# Minibinder interface with an Elusimicrobiota barstar domain protein

The target is a barstar (barnase inhibitor) domain-containing protein from an Elusimicrobiota bacterium.

Target sequence: MIFIMNDNFLATPLPPDIADMTVFEAAAISASARRAGFAVFELDGAGMKAKPALMEHIARSLAFPGDFGENWDALIDYLGDMANFHKNNKILILIGAAAEIAGSDPALYSELRNVCGLACNNAREWSKGAVILKFIFIS

Starting binder: NSLSLSLLSGGESYLVRRLAFRVVSLVVERFEDIVEKAEKEGKTDRELVEEIIEKIEKEEPEYAEAIKKHKEKLIEIGLEALKELYKRNGIEPN

Computed backbone of the complex, before any changes:
């Protein structure tokens, strides 16, 4: 087996939980993630430039069950529970065109990053380290 | 390095971006097979990337027109991905 990528990011439930990558880097680590048994989800930052659109896009793209309340607290909880929803303890979420979010609404972008981090912490704590939840913002 | 970003600019760039991501992902995923085929079958890197793109076309026929329209750009992206993989693995390009 030819080693293709050093992916310590994916190998542990521990931080760092969030990475910023180019398209090539994200595609490469995504392929490694799939080989390692990760469920990989792709979000489109171009569709996430306002809070209502962001909530709707994430819920649809990640197939959130039930009545998602479309607020930050609910988002933290639902993201943290992705392993349960998708019956896979290894979850990688890619946010494409992330600069479009940051350029349109920097405060929204900052809140999204905070939510992602809190979700990863919850996933880790709730599962006692059995769940790996990671986010990659693609510029 | 930012090579793939320059190839993704423009109005149709979103669809091409999604296809390019798929191409790069498969090149990485199938890298061992690509190296093996290059050695055993004498195929060029371009021919191997073309096979990856044909696989996408077969698996996702709804994208066939977009793939056909942007095939050279997708080949360039796949070759750049393969070049980077060769570099990271200490293998000389074919």
């Amino acid at each position: 087996m030819i080693f293709i990528m050093n992916d310590n990011f994916l190998a542990t439930p521990l931080p760092p939980d969030i990475a910023d990558m180019t398209v090539f880097e994200a595609a490469a680590i995504s392929a490694s993630a799939r080989r390692a048994g990760f469920a990989v989800f792709e979000l489109d930052g171009a569709g996430m430039k306002a809070k209502p659109a962001l909530m709707e896009h994430i819920a649809r793209s990640l197939a959130f069950p039930g009545d998602f309340g479309e607020n930050w607290d609910a988002l933290i909880d639902y993201l943290g529970d992705m392993a349960n929803f998708h019956k896979n303890n290894k979850i990688l979420i890619l946010i494409g065109a992330a600069a479009e979010i940051a350029g349109s609404d920097p405060a929204l972008y900052s809140e999204l990053r905070n939510v992602c981090g809190l979700a990863c912490n919850n996933a880790r704590e709730w599962s006692k380290g059995a769940v790996i939840l990671k986010f990659i913002f693609i510029s | 390095n930012s090579l793939s970003l320059s190839l993704l600019s423009g109005g149709e760039s979103y669809l091409v971006r999604r296809l390019a991501f798929r191409v790069v992902s498969l090149v990485v995923e199938r890298f061992e097979d690509i190296v093996e085929k290059a050695e055993k079958e004498g195929k060029t890197d371009r021919e191997l990337v073309e096979e990856i793109i044909e696989k996408i076309e077969k698996e996702e026929p709804e994208y066939a027109e977009a793939i056909k329209k942007h095939k050279e750009k997708l080949i360039e992206i796949g070759l750049e991905a393969l070049k980077e993989l060769y570099k990271r693995n200490g293998i000389e390009p074919n």

All structures and binding effects here are inferred by computation rather than observed in experiments.

## Binder helix 1

The first candidate makes two swaps in helix 1, Y14I and R18K. The starting binder cannot be reliably placed on the target, so the old contacts are unknown. The calculation favors the pair, and this design becomes the parent, the base for further swaps. I14 rests against target D44, while K18 grazes target E42. These sparse contacts do not reveal which swap matters.

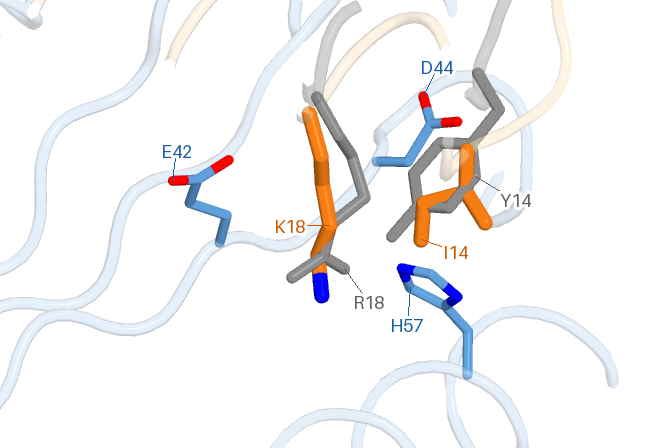
Y14I and R18K near target E42, D44 and H57, with the old binder overlaid on the new pose, old side chains gray, new ones orange and target residues blue. Dashes in these pictures mark polar contacts in a single prediction; the description keeps to bonds found in a majority of the models.

F21N replaces a ring that lies against target A26, A27, S30, E42 and L94. It is strongly disfavored, and no dependable binding mode remains. Small, polar asparagine probably cannot cover this largely nonpolar patch spanning the target's helix and strands.

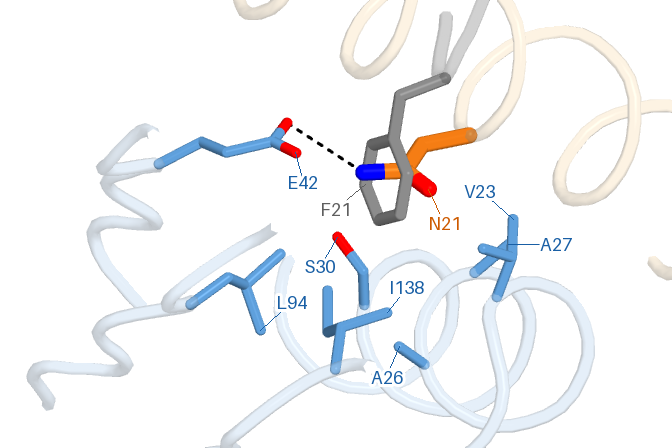
F21N among target V23, A26, A27, S30, E42, L94 and I138.

## The face formed by helices 1 and 3

The next candidate combines V28F, E84Q, L85Y and N89D. In the parent, V28 touches target A28, E84 and L85 touch target F24, and N89 touches target I2. The set is disfavored by the calculation and has no reliable pose. Phenylalanine may crowd target A28, though any of the four swaps could contribute.

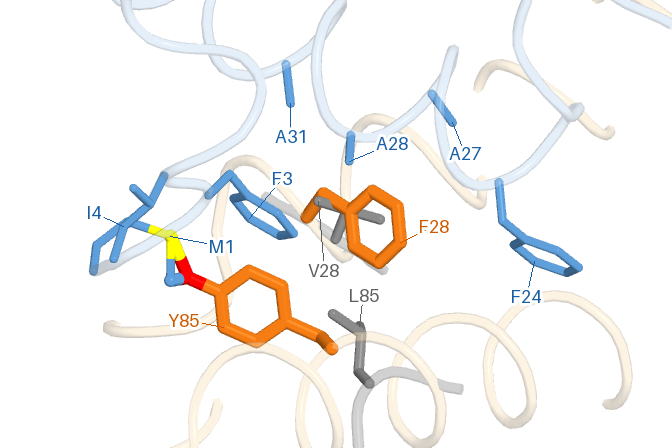
V28F and L85Y near target F3, F24, A27, A28 and A31.

F21Y adds a hydroxyl to the ring over target A26, A27 and L94, while N89M changes a neighbor of target I2. The calculation strongly disfavors this pair, leaving the binder's placement uncertain. Taken with F21N, this suggests that the patch tolerates polar groups poorly, although N89M may share the cost.

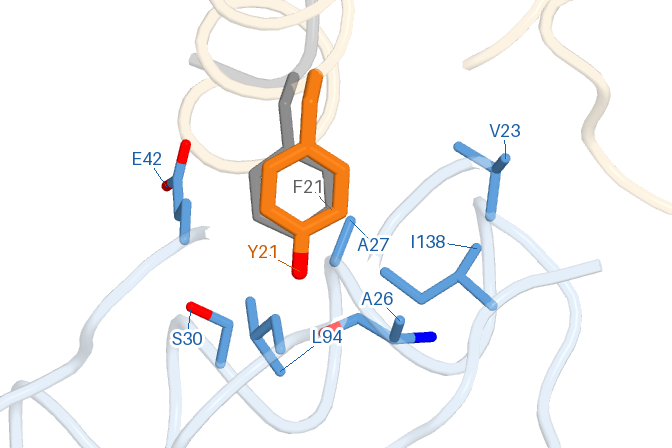
F21Y among target V23, A26, A27, S30, E42, L94 and I138.

L85Y and R88Q alter two helix 3 residues that lean on target F24. This candidate is disfavored, and its contacts cannot be assigned. Tyrosine may fit poorly in leucine's space, or glutamine may cover the ring less well than the longer arginine.

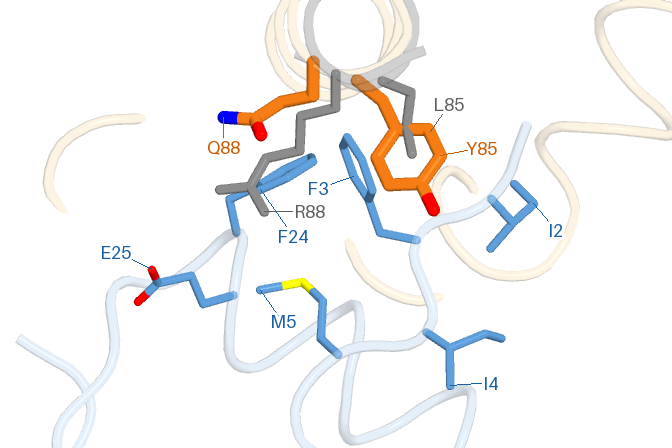
L85Y and R88Q near target I2, F3, M5 and F24.

G10A changes a loop residue that brushes target E100, and V28L lengthens the side chain facing target A28. Together they are disfavored, with no clear docking position. The loop may need glycine's flexibility, or leucine may have the wrong shape for the space between the helices.

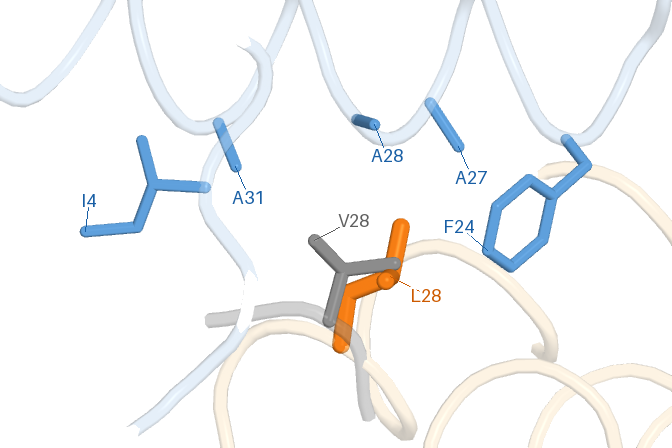
V28L facing target F24, A27, A28 and A31.

## Charged side chains at the interface

R17V and E84V replace, respectively, the salt-bridge partner of target D44 and a residue lying against target F24. The candidate is strongly disfavored and lacks a trustworthy pose. Valine cannot pair with a carboxylate, so the lost bridge is a plausible cause, but the two effects are not separated.

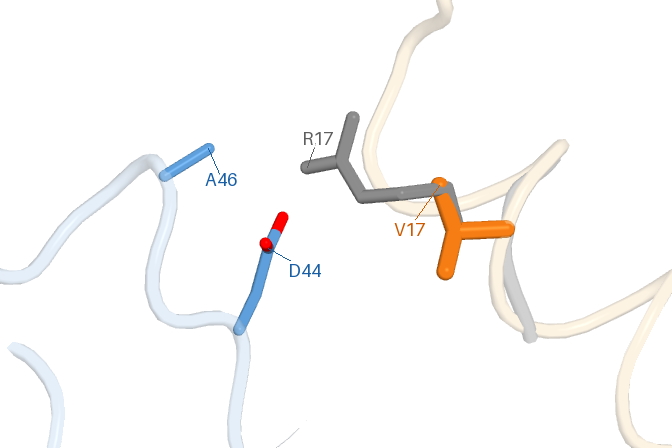
R17V near target D44 and A46, with the variant overlaid on the parent's pose.

Next come E32D and R88W. Binder E32 rests on target I2 and hydrogen-bonds to its backbone, while R88 meets target F24. The calculation disfavors the combination and does not settle on a pose. Aspartate may be too short to reach I2, or tryptophan too bulky beside F24.

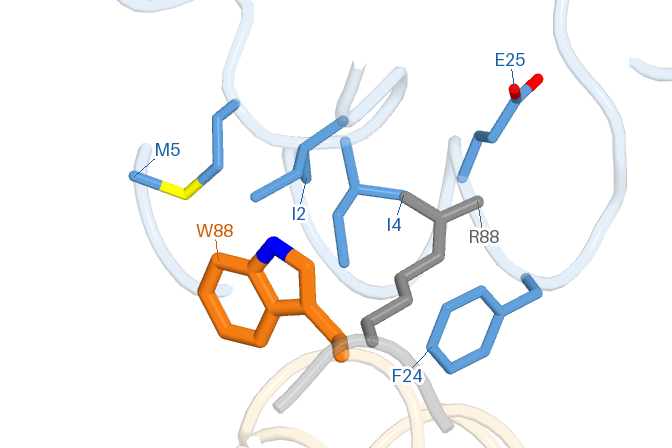
R88W near target I2, M5, F24 and E25.

Another candidate joins V28M and E32K, which face target A28 and I2 respectively, with A81M and L85Y, both at target F24. It is strongly disfavored, and the interface becomes undefined. Three larger side chains and a charge reversal could each interfere. L85Y is now common to three disfavored candidates, which casts suspicion on it without isolating it.

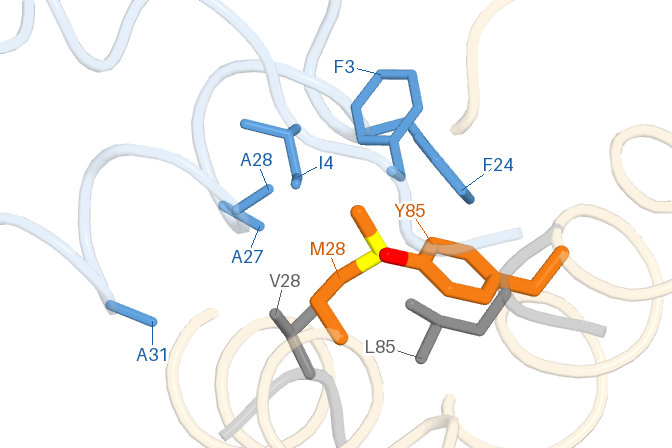
V28M and L85Y near target F3, F24, A27, A28 and A31.

## Helix 1 along target A27 and A31

The parent still carries only Y14I and R18K. S25V changes a serine that makes glancing contact with target A27. This swap is favored by the calculation and enters the parent. V25 sits against A27; elsewhere, binder G10 gains a backbone hydrogen bond to target E100, and E32 loses its bond to the target I2 backbone. Valine's methyl groups probably suit the alanine surface better than a hydroxyl does.

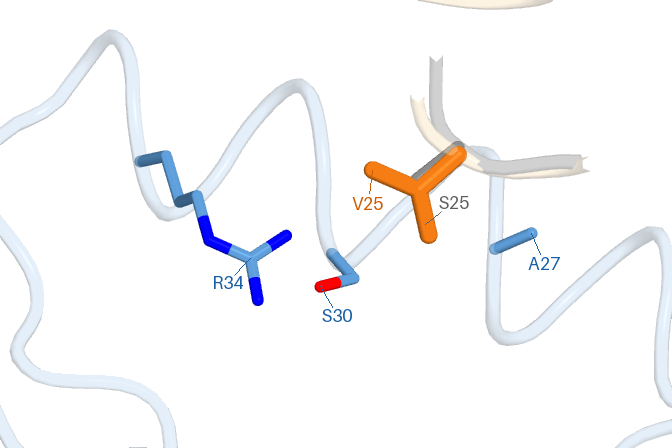
S25V beside target A27, S30 and R34.

R17Y revisits the salt bridge to target D44, and E29M changes a residue resting on target A31. The calculation strongly disfavors them. Y17 now touches target V23, while M29 keeps A31 and adds a backbone hydrogen bond to target R35. Binder L8 and G10 lose their links to target V23 and E100. As with R17V, losing the charge pair is a likely cost, and the new contacts apparently do not compensate.

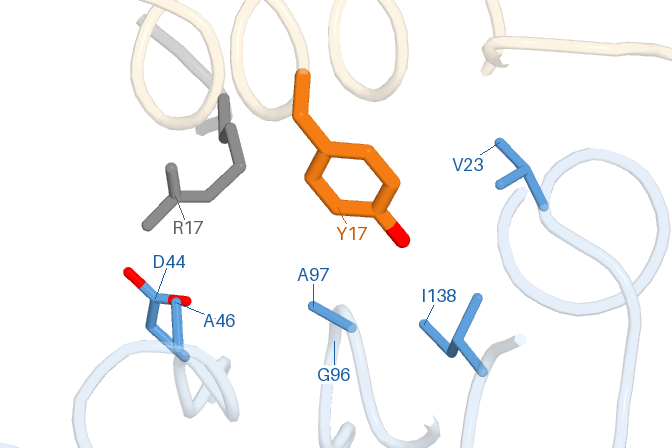
R17Y near target V23, D44, A46 and I138.

## The N-terminal loop and the helices

L3I changes a loop residue with no lasting target contact, and V28I extends the valine touching target A28 and A31. The pair is favored and carried forward. I3 meets target V23 and F24, and I28 meets target F24, A27 and A28. Binder L5 takes over from L8 at target V23, while the G10 hydrogen bond and A81's contact with target F24 disappear.

Better nonpolar coverage around V23 and F24 may explain the gain. Isoleucine also keeps valine's β-branching at position 28, unlike phenylalanine, leucine and methionine, though none of these is tested alone.

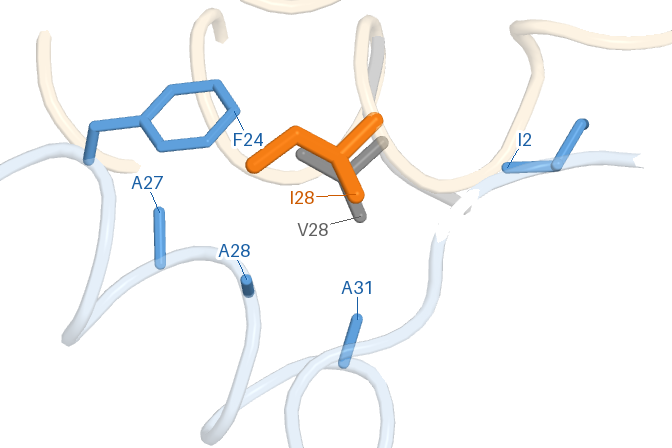
V28I near target I2, F24, A27, A28 and A31.

S2N alters another loop residue without a consistent target partner. The calculation neither favors nor disfavors it, so the parent stays. N2 lies against target T22 and hydrogen-bonds to the backbones of target V23 and S139. Such bonds may only repay the cost of displacing water.

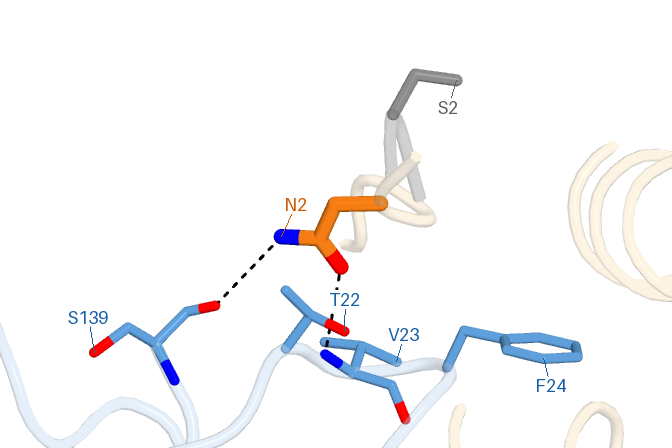
S2N beside target T22, V23, F24 and S139.

L7S in the loop and L26K in helix 1 replace leucines that have no steady hold on the target. Their combination is favored and becomes the parent. Neither new residue engages the target consistently, so contacts do not explain the result. Removing exposed hydrophobic surface is one possible reason.

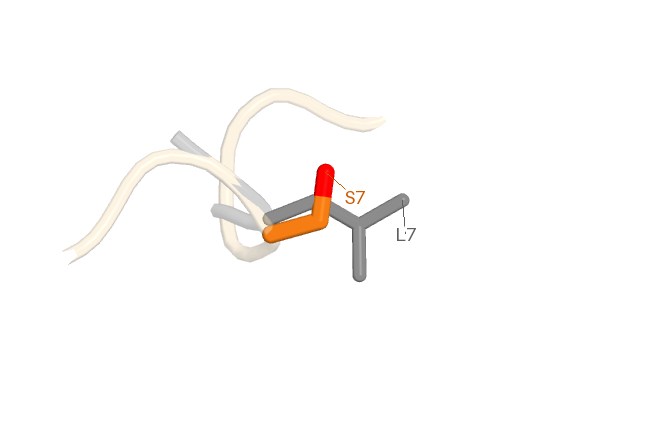
L7S, with no target residue close enough to be drawn.

V24I enlarges a side chain on target A27, and E92K reverses a loop charge with no regular target contact. The calculation is about indifferent, and neither swap is kept. I24 still touches A27, while binder I3 loses target V23. The extra carbon appears to find no new partner.

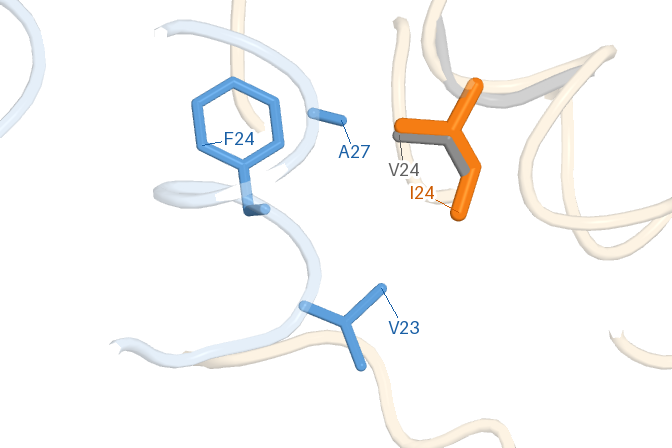
V24I near target V23, F24 and A27.

S2N returns alongside E12D, V16A and E84I. In this parent, S2 skims target T22, E84 rests on target F24, and E12 and V16 have no persistent target partners. The calculation favors the set, and all four are kept. N2 again meets target T22 and bonds to the V23 and S139 backbones, I84 lies on target F24, and D12 and A16 remain unengaged.

Isoleucine plausibly suits the aromatic ring better than glutamate, but it cannot take sole credit. S2N was neutral on an earlier parent, and the similarly nonpolar E84V was strongly disfavored when paired with R17V.

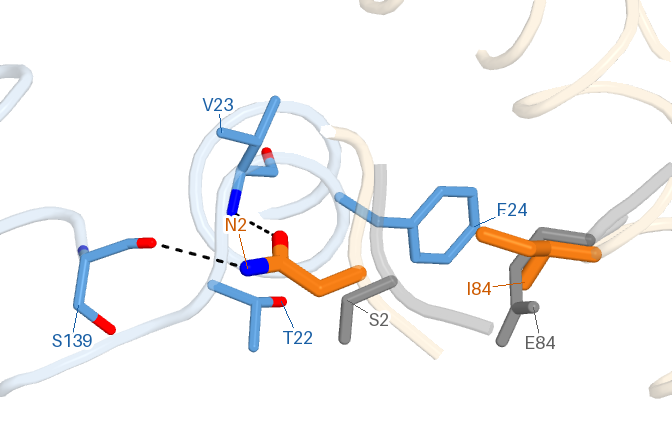
S2N and E84I near target T22, V23, F24 and S139.

## The whole interface

That candidate is the best overall, strongly favored over the start and with a confidently predicted interface. It carries S2N, L3I, L7S, E12D, Y14I, V16A, R18K, S25V, L26K, V28I and E84I.

Final binder: NNISLSSLSGGDSILARKLAFRVVVKVIERFEDIVEKAEKEGKTDRELVEEIIEKIEKEEPEYAEAIKKHKEKLIEIGLEALKILYKRNGIEPN

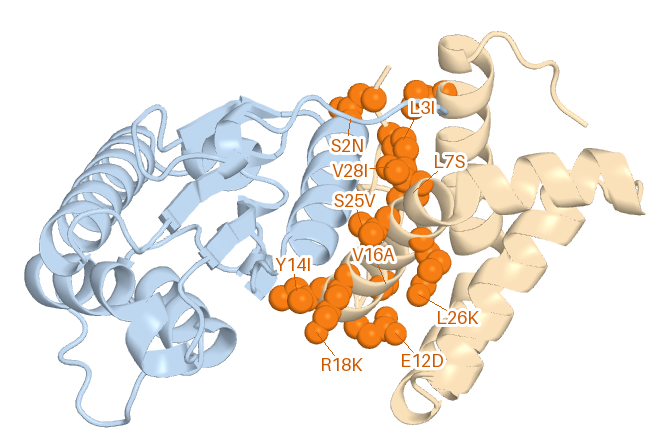
The final complex, with the target pale blue, the binder pale orange and side chains that differ from the start as orange spheres.

The predictions favor a nonpolar binder face along the target helix from V23 to A31. Phenylalanine at binder position 21 anchors it, also reaching target E42, L94 and I138. Compact, branched V24, V25 and I28 cover the target's alanines. Binder I3 and L5 meet target V23, while I3, I28, I84, L85 and R88 surround target F24. Single swaps support F21 and V25; most other preferences rest on combined swaps and modelled contacts.

Around this core, the predictions favor keeping arginine at binder position 17 to pair with target D44, with I14 alongside. Binder F31, E32 and N89 meet target I2, and asparagines 2 and 89 hydrogen-bond to the target backbone, although added hydrogen bonds alone need not improve predicted binding.

The calculations argue against polar groups at position 21 and, less directly, against losing R17, giving up β-branching at 28, placing tyrosine at 85, or replacing E32 or R88.